# Side-chain replacements in a minibinder against a bacterial sorting domain protein

The target was a bacterial secretion system C-terminal sorting domain-containing protein.

Target sequence: MKKILLYFCALFLFSAQINAQSCTPGANFADSTYGIWPDTSTNFPPAEAGVAYSTDLNFKVPNEVTSDITGGDPALEAFIGSEIQGFTVTSVDGLPSGFDYACNVSGCEYLGGENGCANVFGTTSETGSYPVTITVEGVIQVVLFPGLPPTPVTQALSFGGYEIVVGSAGTIEGIIEPLTVVPNPATEKITLGGLSAFENSFISIMNIEGKVIAQQNHKNANNADFNLTAMNNGIYFVKVSHKNGIETIKFIKH

Starting binder sequence: SMTDEEPKEYFRDKTPKQAIVGAVDIRLEQLKEMLRKSDLSEKEKREFMKEFEERMKRILKKAMQ

The predicted pose of the binder on its target:
């Protein structure tokens, strides 16, 4: 009887491992005070009806209200200089039927200056253009008069300008130039091609355990080269974050 | 009679304009109580209150544009 209970406990622990996080925050904002990627100019990548969709929205929560965050709203300008204690993602509205989102942390609650991500995922049968609105609830520590304590002000903010376009299954999203890794298998060097479709790309090379081995911020070039001579032989993954989303390519180093 | 947790809840359904007005009101009442308990002269209390009011008027005027 005791050995059977141990096997049940082991099975439950194994099942809990299968429900790991939906996304891991990217390194997009390592040198920034805040940001979001993709931005509304790049937007969400297109979806296809009947095809499983998954894309990550990466962000870094600002820790202070700045003039650019206010968007010129005179009421929000009164908050400039105030600490942003944190925010919570409270809703993502306008998603296609069958879509949902999940943050890398339970409850979607983040401190000011924290990196986070949300994975948007699902399958829909309905074509169309789906404007998306993201709503957050922030706590701002407002200082109105020197020498008085800050007033913690909770404010909801909504961000529009995102959309998901759902096309018919089997439609090519315009002209697609695939990302390539050459040679594969490789010995001394790889060349990542197909970058000319994007103005900017963030490139990571990871081993099978997900450890980042190399990174490169790539701008205004067709190709990126990586020297492999310091790497162990094995299987690697190239993760490319660009305006149309995130792509991963497997390669083998000998 | 608000605690630090009560101001957060109070603001949840407020527009930015309403939020700045509410924050001003909270700190006005706090300043009145601090001055009431202080050893300051009546002249000094009026001068502090005047400085606070002038600053709040500038903040509110900008927020109401």
């Amino acid at each position: 009887m005791k050995k059977i209970l141990l096997y049940f406990c082991a099975l439950f622990l194994f099942s809990a491992q299968i429900n790991a996080q939906s996304c891991t925050p990217g390194a997009n904002f390592a040198d920034s005070t805040y940001g979001i990627w993709p931005d509304t100019s790049t937007n969400f990548p297109p979806a296809e009806a009947g095809v499983a969709y998954s894309t990550d929205l990466n962000f870094k929560v600002p820790n202070e209200v700045t003039s650019d965050i206010t968007g010129g709203d005179p009421a929000l300008e009164a908050f400039i200089g105030s600490e942003i204690q944190g925010f919570t993602v409270t809703s993502v509205d306008g998603l296609p039927s069958g879509f949902d989102y999940a943050c890398n942390v339970s409850g979607c609650e983040y401190l000011g200056g924290e990196n986070g991500c949300a994975n948007v995922f699902g399958t829909t049968s309905e074509t169309g253009s789906y404007p998306v609105t993201i709503t957050v609830e922030g706590v701002i520590q407002v200082v109105l008069f020197p020498g008085l304590p800050p007033t913690p002000v909770t404010q909801a903010l909504s961000f529009g300008g995102y959309e998901i376009v759902v096309g018919s299954a089997g439609t090519i999203e315009g002209i697609i130039e695939p990302l390539t890794v050459v040679p594969n298998p490789a010995t001394e060097k790889i060349t990542l091609g197909g970058l000319s479709a994007f103005e900017n790309s963030f490139i990571s090379i990871m081993n099978i355990e997900g450890k980042v081995i190399a990174q490169q911020n790539h701008k205004n070039a067709n190709n990126a080269d990586f020297n492999l001579t310091a790497m162990n032989n094995g299987i690697y993954f190239v993760k490319v974050s660009h305006k149309n989303g995130i792509e991963t390519i497997k390669f083998i180093k000998h | 009679s608000m605690t630090d947790e009560e101001p957060k809840e109070y603001f949840r359904d407020k527009t930015p304009k309403q939020a700045i007005v509410g924050a001003v009101d909270i700190r006005l009442e706090q300043l009145k109580e601090m001055l009431r308990k202080s050893d300051l002269s009546e002249k000094e209390k009026r001068e502090f209150m005047k400085e606070f009011e002038e600053r709040m008027k500038r903040i509110l005027k900008k927020a109401m544009q």

All structures and effects on binding described here were predicted by computation rather than measured.

## The binder's helices and connecting loop

When the replacement of Arg55 to Trp in the binder's third helix was modeled, the complex was destabilized relative to the template, the best design so far and here the starting sequence. A flexible, charged side chain had become a bulky aromatic one, but neither design was placed reliably enough on the target for contacts to explain the loss.

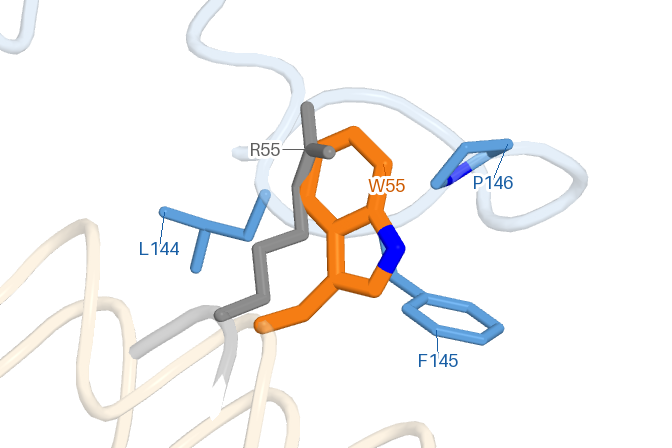
Arg55 to Trp, with the old side chain in gray, the new one in orange and target Leu144, Phe145 and Pro146 in blue. Throughout, dashed lines are the polar contacts of just the one model drawn; some don't hold up in repeat predictions, and the text doesn't count them.

The next mutant carried Pro16 to Ser in the second helix, and its predicted affinity decreased. Its binding mode was uncertain. Proline restricts the backbone and often suits the start of a helix, so serine may have loosened this segment.

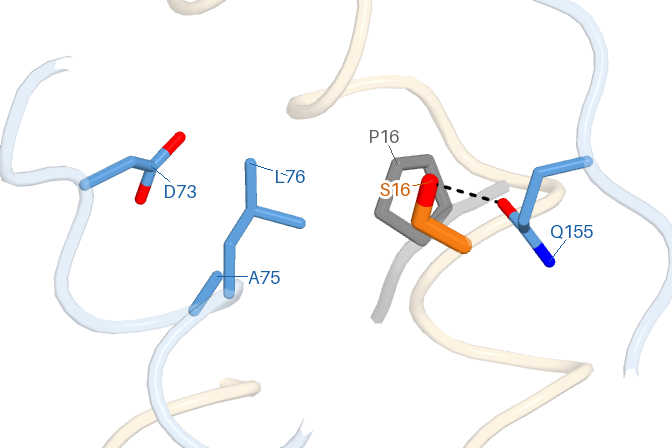
Pro16 to Ser, with target Asp73, Ala75, Leu76 and Gln155.

For the Lys62 to Arg mutant, altered in the third helix, computed affinity held about steady. No contacts could be assigned to the lysine, whereas the arginine formed a salt bridge with target Glu77. This pairing of opposite charges brought no clear advantage, and the replacement was not kept.

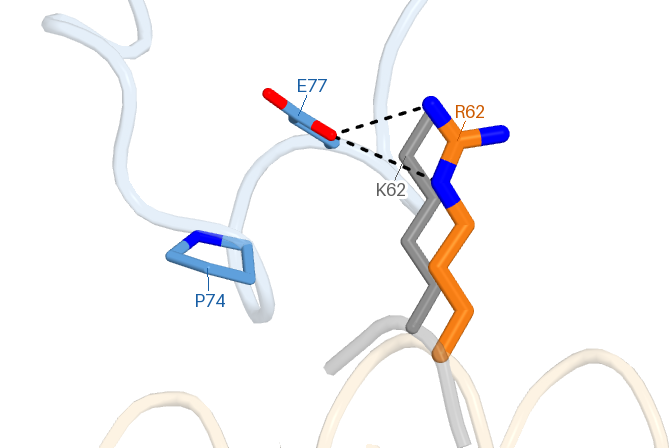
Lys62 to Arg, with target Pro74 and Glu77.

A mutant combining Arg12 to Lys in the first helix with Arg55 to Val in the third was set against the template, and its predicted binding was inferior. The first replacement preserved a positive charge and the second removed one. Without a dependable interface or either single mutant, the loss could not be assigned to one of them.

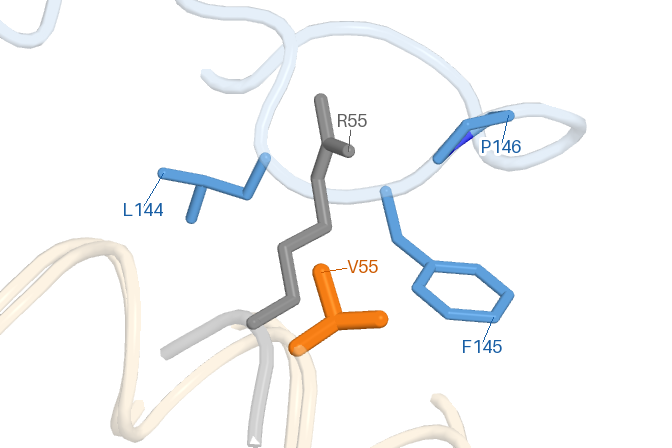
Arg55 to Val, with target Leu144, Phe145 and Pro146.

Compared with the template, Pro16 to Leu gave weaker modeled binding. Contacts again offered no explanation. Since a small polar residue and a larger hydrophobic one had both fallen short, proline's ring may have mattered more than polarity at this position.

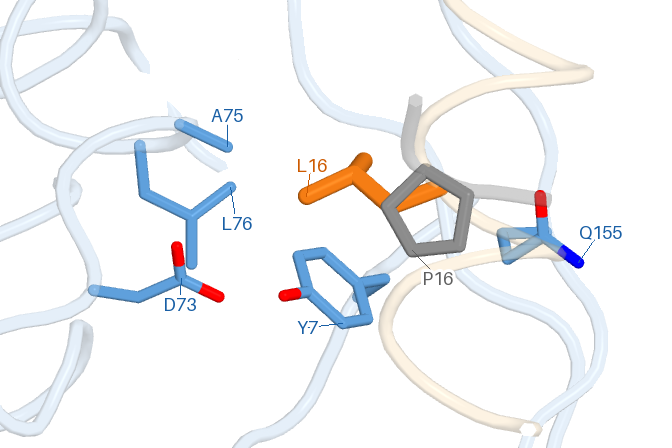
Pro16 to Leu, with target Tyr7, Asp73, Ala75, Leu76 and Gln155.

When Phe52 to Ile and Met56 to Gly were modeled together in the third helix, the complex was destabilized. Both reduced the hydrophobic surface available for packing, and glycine also tends to weaken helices. Either effect could have contributed, although the interface remained unresolved.

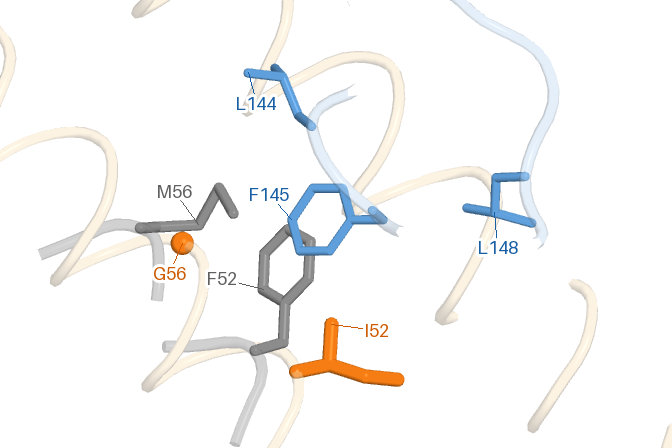
Phe52 to Ile and Met56 to Gly, with target Leu144, Phe145 and Leu148.

With Arg12 to Ala in the first helix, predicted affinity fell below that of the template. Alanine favors helices, so the loss of the long, charged side chain seemed a likelier cause than a damaged helix. No trustworthy contacts were available to confirm this.

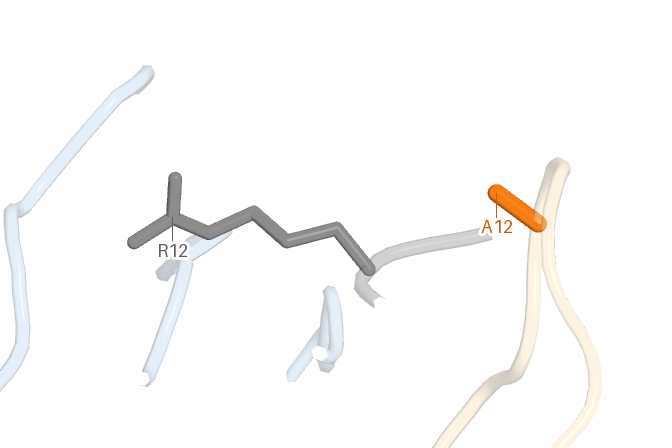
Arg12 to Ala, with the old binder overlaid on the new pose and no target residue near enough to draw.

For the mutant pairing Phe11 to Ser in the first helix with Lys14 to Ala in the following loop, computed affinity declined. An aromatic ring and a positive charge were lost together, and the poorly defined complex did not distinguish their effects.

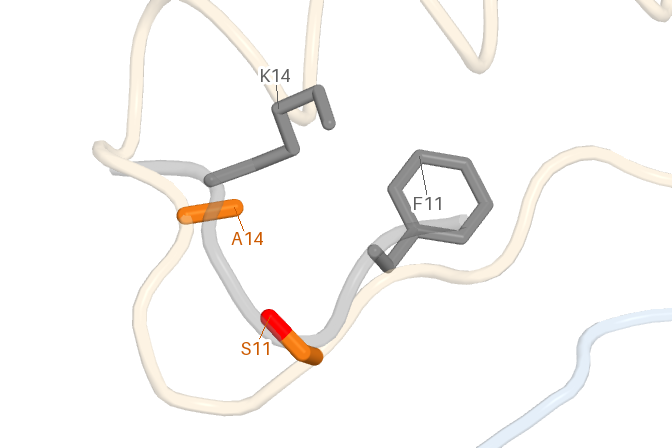
Phe11 to Ser and Lys14 to Ala, with the old binder overlaid on the new pose and no target residue within drawing range.

Arg58 to Lys, in the third helix, was set against the template, and its predicted binding was essentially indistinguishable. The exchange conserved the charge, which may explain why it was tolerated, but the binder's placement stayed uncertain. Arg58 was retained.

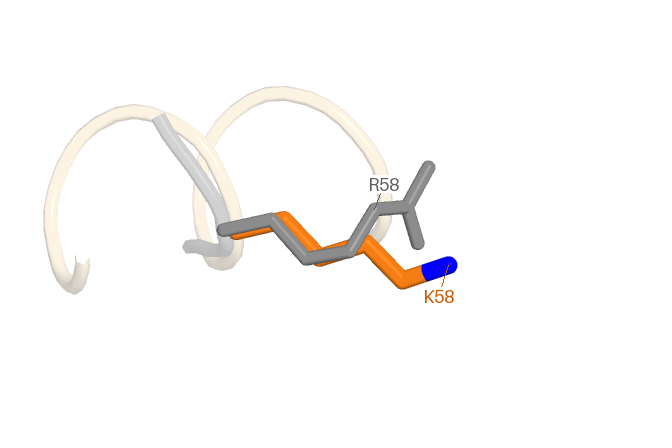
Arg58 to Lys, with no target residue close enough to show.

Relative to the template, Phe11 to Ile gave weaker computed binding. Isoleucine is hydrophobic, but it lacks the broad, flat ring and branches close to the backbone. Hydrophobicity alone thus appeared insufficient here, an inference drawn without reliable contacts.

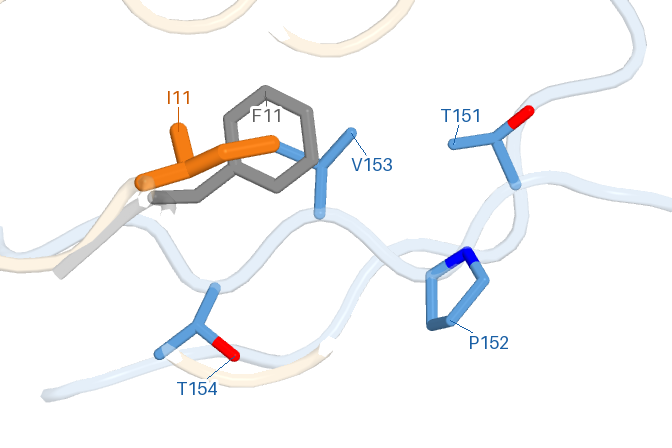
Phe11 to Ile, with target Thr151, Pro152, Val153 and Thr154.

When Lys14 to Arg was modeled in the loop, the complex was destabilized. The charge was unchanged, so arginine's larger end group may have been harder to accommodate. The geometry was too uncertain to establish a cause.

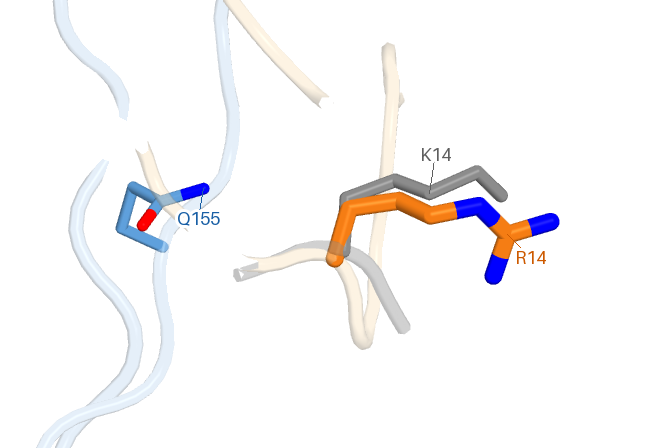
Lys14 to Arg, with target Gln155.

The following mutant bore Ala23 to Val in the second helix, and its predicted affinity roughly matched the template's. The larger hydrophobic side chain did not settle the binder into a definite orientation, and the starting sequence remained the template.

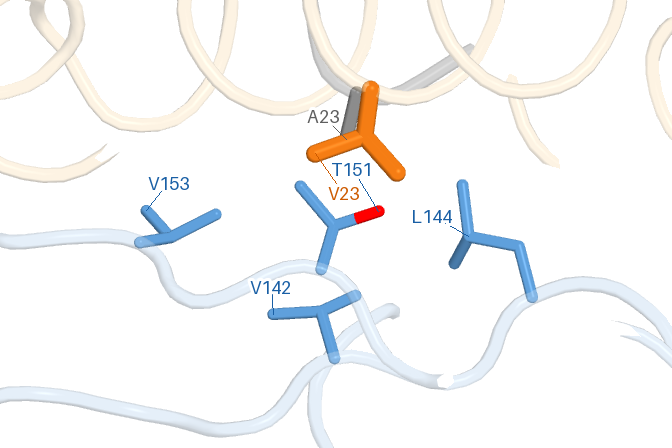
Ala23 to Val, with target Val142, Leu144, Thr151 and Val153.

## The target's Leu148 loop and adjoining strand

For the Arg27 to Asn mutant, altered in the second helix, predicted affinity improved greatly. With arginine the binder had lacked a well-defined position, whereas asparagine rested against target Leu148 and formed a hydrogen bond to target Thr151. A short, neutral amide probably suited this junction of loop and strand because it could partner the threonine without bringing a bulky, charged group beside the leucine. This mutant became the template.

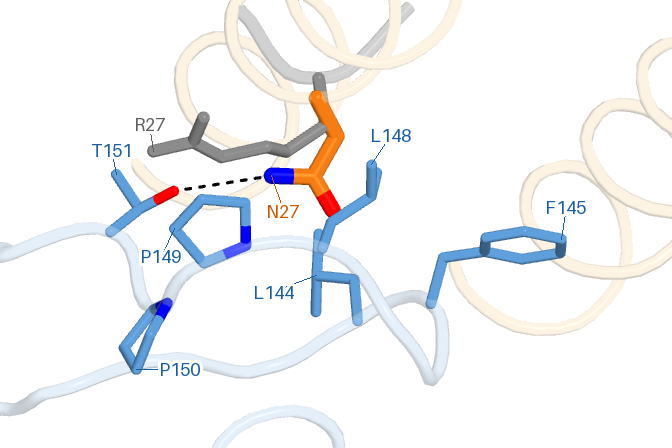
Arg27 to Asn, with target Leu144, Phe145, Leu148, Pro149, Pro150 and Thr151.

Lys8 to Thr, in the first helix, was compared with the new template, and its modeled binding proved about equal. The lysine had lain against target Pro152 and made a backbone hydrogen bond to target Thr154. Threonine lost the packing but kept the bond, suggesting that the lysine's packing contributed little. The replacement was not carried forward.

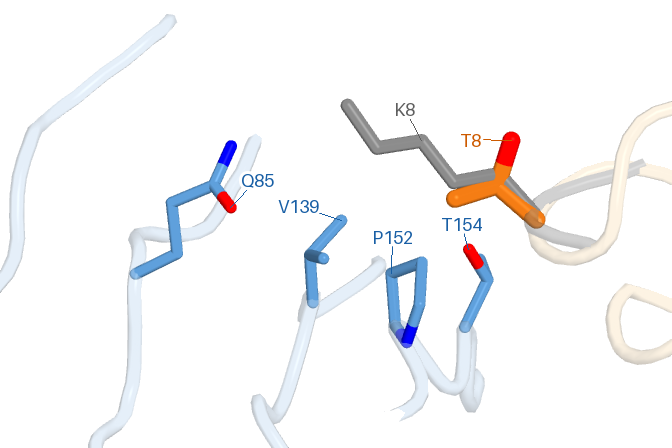
Lys8 to Thr, with target Gln85, Val139, Pro152 and Thr154.

## The hydrophobic surface around target Phe79 and Val142

Against the template, Ile20 to Val together with Ala23 to Val, both in the second helix, gave stronger predicted binding. Ile20 had touched target Ala75, Ala78 and Phe79, and the smaller valine kept Ala75 and Phe79. Ala23 had only grazed target Leu144 and Val153, whereas Val23 nestled against Val142, Leu144 and Thr151.

Elsewhere, binder Ala19 gained contact with target Phe79, and binder Ala63 with target Ala75. Binder Pro16 lost its contact with Ala75, and binder Asn27 its hydrogen bond to target Thr151. Trimming one side chain while enlarging another may have let the helix sit more evenly on this nonpolar surface. Neither replacement could be credited alone, since Val23 had been neutral in the starting sequence and Val20 had not been tried separately. Both entered the template.

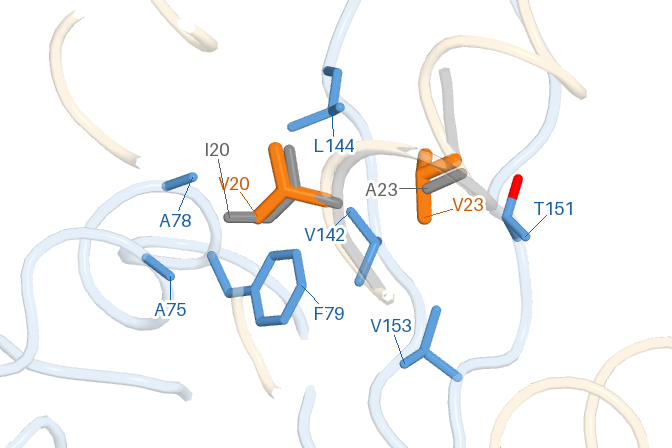
Ile20 to Val and Ala23 to Val, with target Ala75, Ala78, Phe79, Val142, Leu144, Thr151 and Val153.

## The strand at target Pro152

When Pro7 to Met was modeled in the first helix, the complex was stabilized. Both residues lay against target Pro152, so the local contacts did not explain the gain, but binder Asn27 recovered its hydrogen bond to target Thr151. Methionine, which is flexible and favors helices, may have allowed a small adjustment of the whole binder. The replacement was kept.

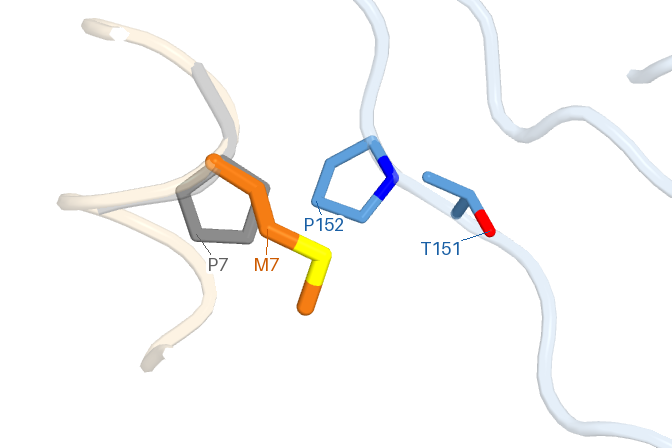
Pro7 to Met, with target Thr151 and Pro152.

## The interface as a whole

The best design combined Pro7 to Met, Ile20 to Val, Ala23 to Val and Arg27 to Asn. Its predicted binding was far better than that of the starting sequence, and its interface was modeled with confidence.

Final binder sequence: SMTDEEMKEYFRDKTPKQAVVGVVDINLEQLKEMLRKSDLSEKEKREFMKEFEERMKRILKKAMQ

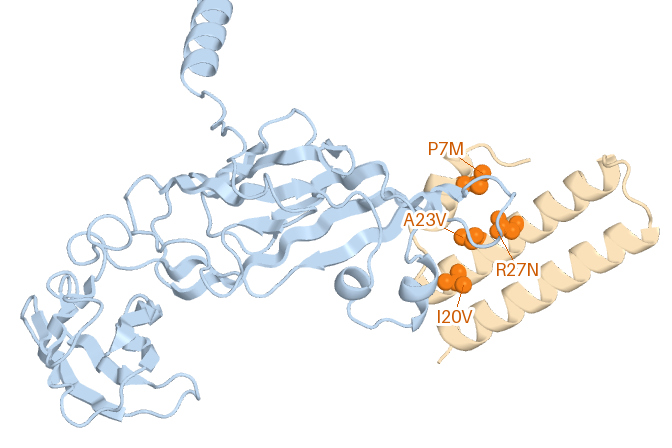
The final complex, with the target in pale blue, the binder in pale orange and side chains that differ from the start as orange spheres.

The predictions favored a largely hydrophobic interface with a few polar anchors. On the binder's second helix, they preferred a short, neutral hydrogen-bonding residue at position 27, beside target Leu148 and Thr151. Compact nonpolar residues at positions 19, 20 and 23 together covered target Ala75, Phe79, Val142 and Leu144, while binder Pro16 met target Leu76.

Along the target's strands, the favored binder residues were a flexible, nonpolar Met7 against Pro152, an aromatic Phe11 over Thr151, Val153 and Thr154, and a positive Arg12 in a salt bridge with Glu137. Binder Lys8 and Lys14 added backbone hydrogen bonds to target Thr154 and Gln155, respectively. On the third helix, hydrophobic Phe52, Met56 and Ile59 covered the target's Leu144 and Phe145, while Arg55 formed a hydrogen bond to the backbone of Leu144.

The predictions argued most strongly against arginine at binder position 27. They also disfavored the replacements tried at Phe11, Arg12, Lys14, Pro16 and Arg55, and the joint trimming of Phe52 and Met56. All of these residues touched the target in the final model, which may explain their sensitivity, although those comparisons came from complexes of uncertain geometry.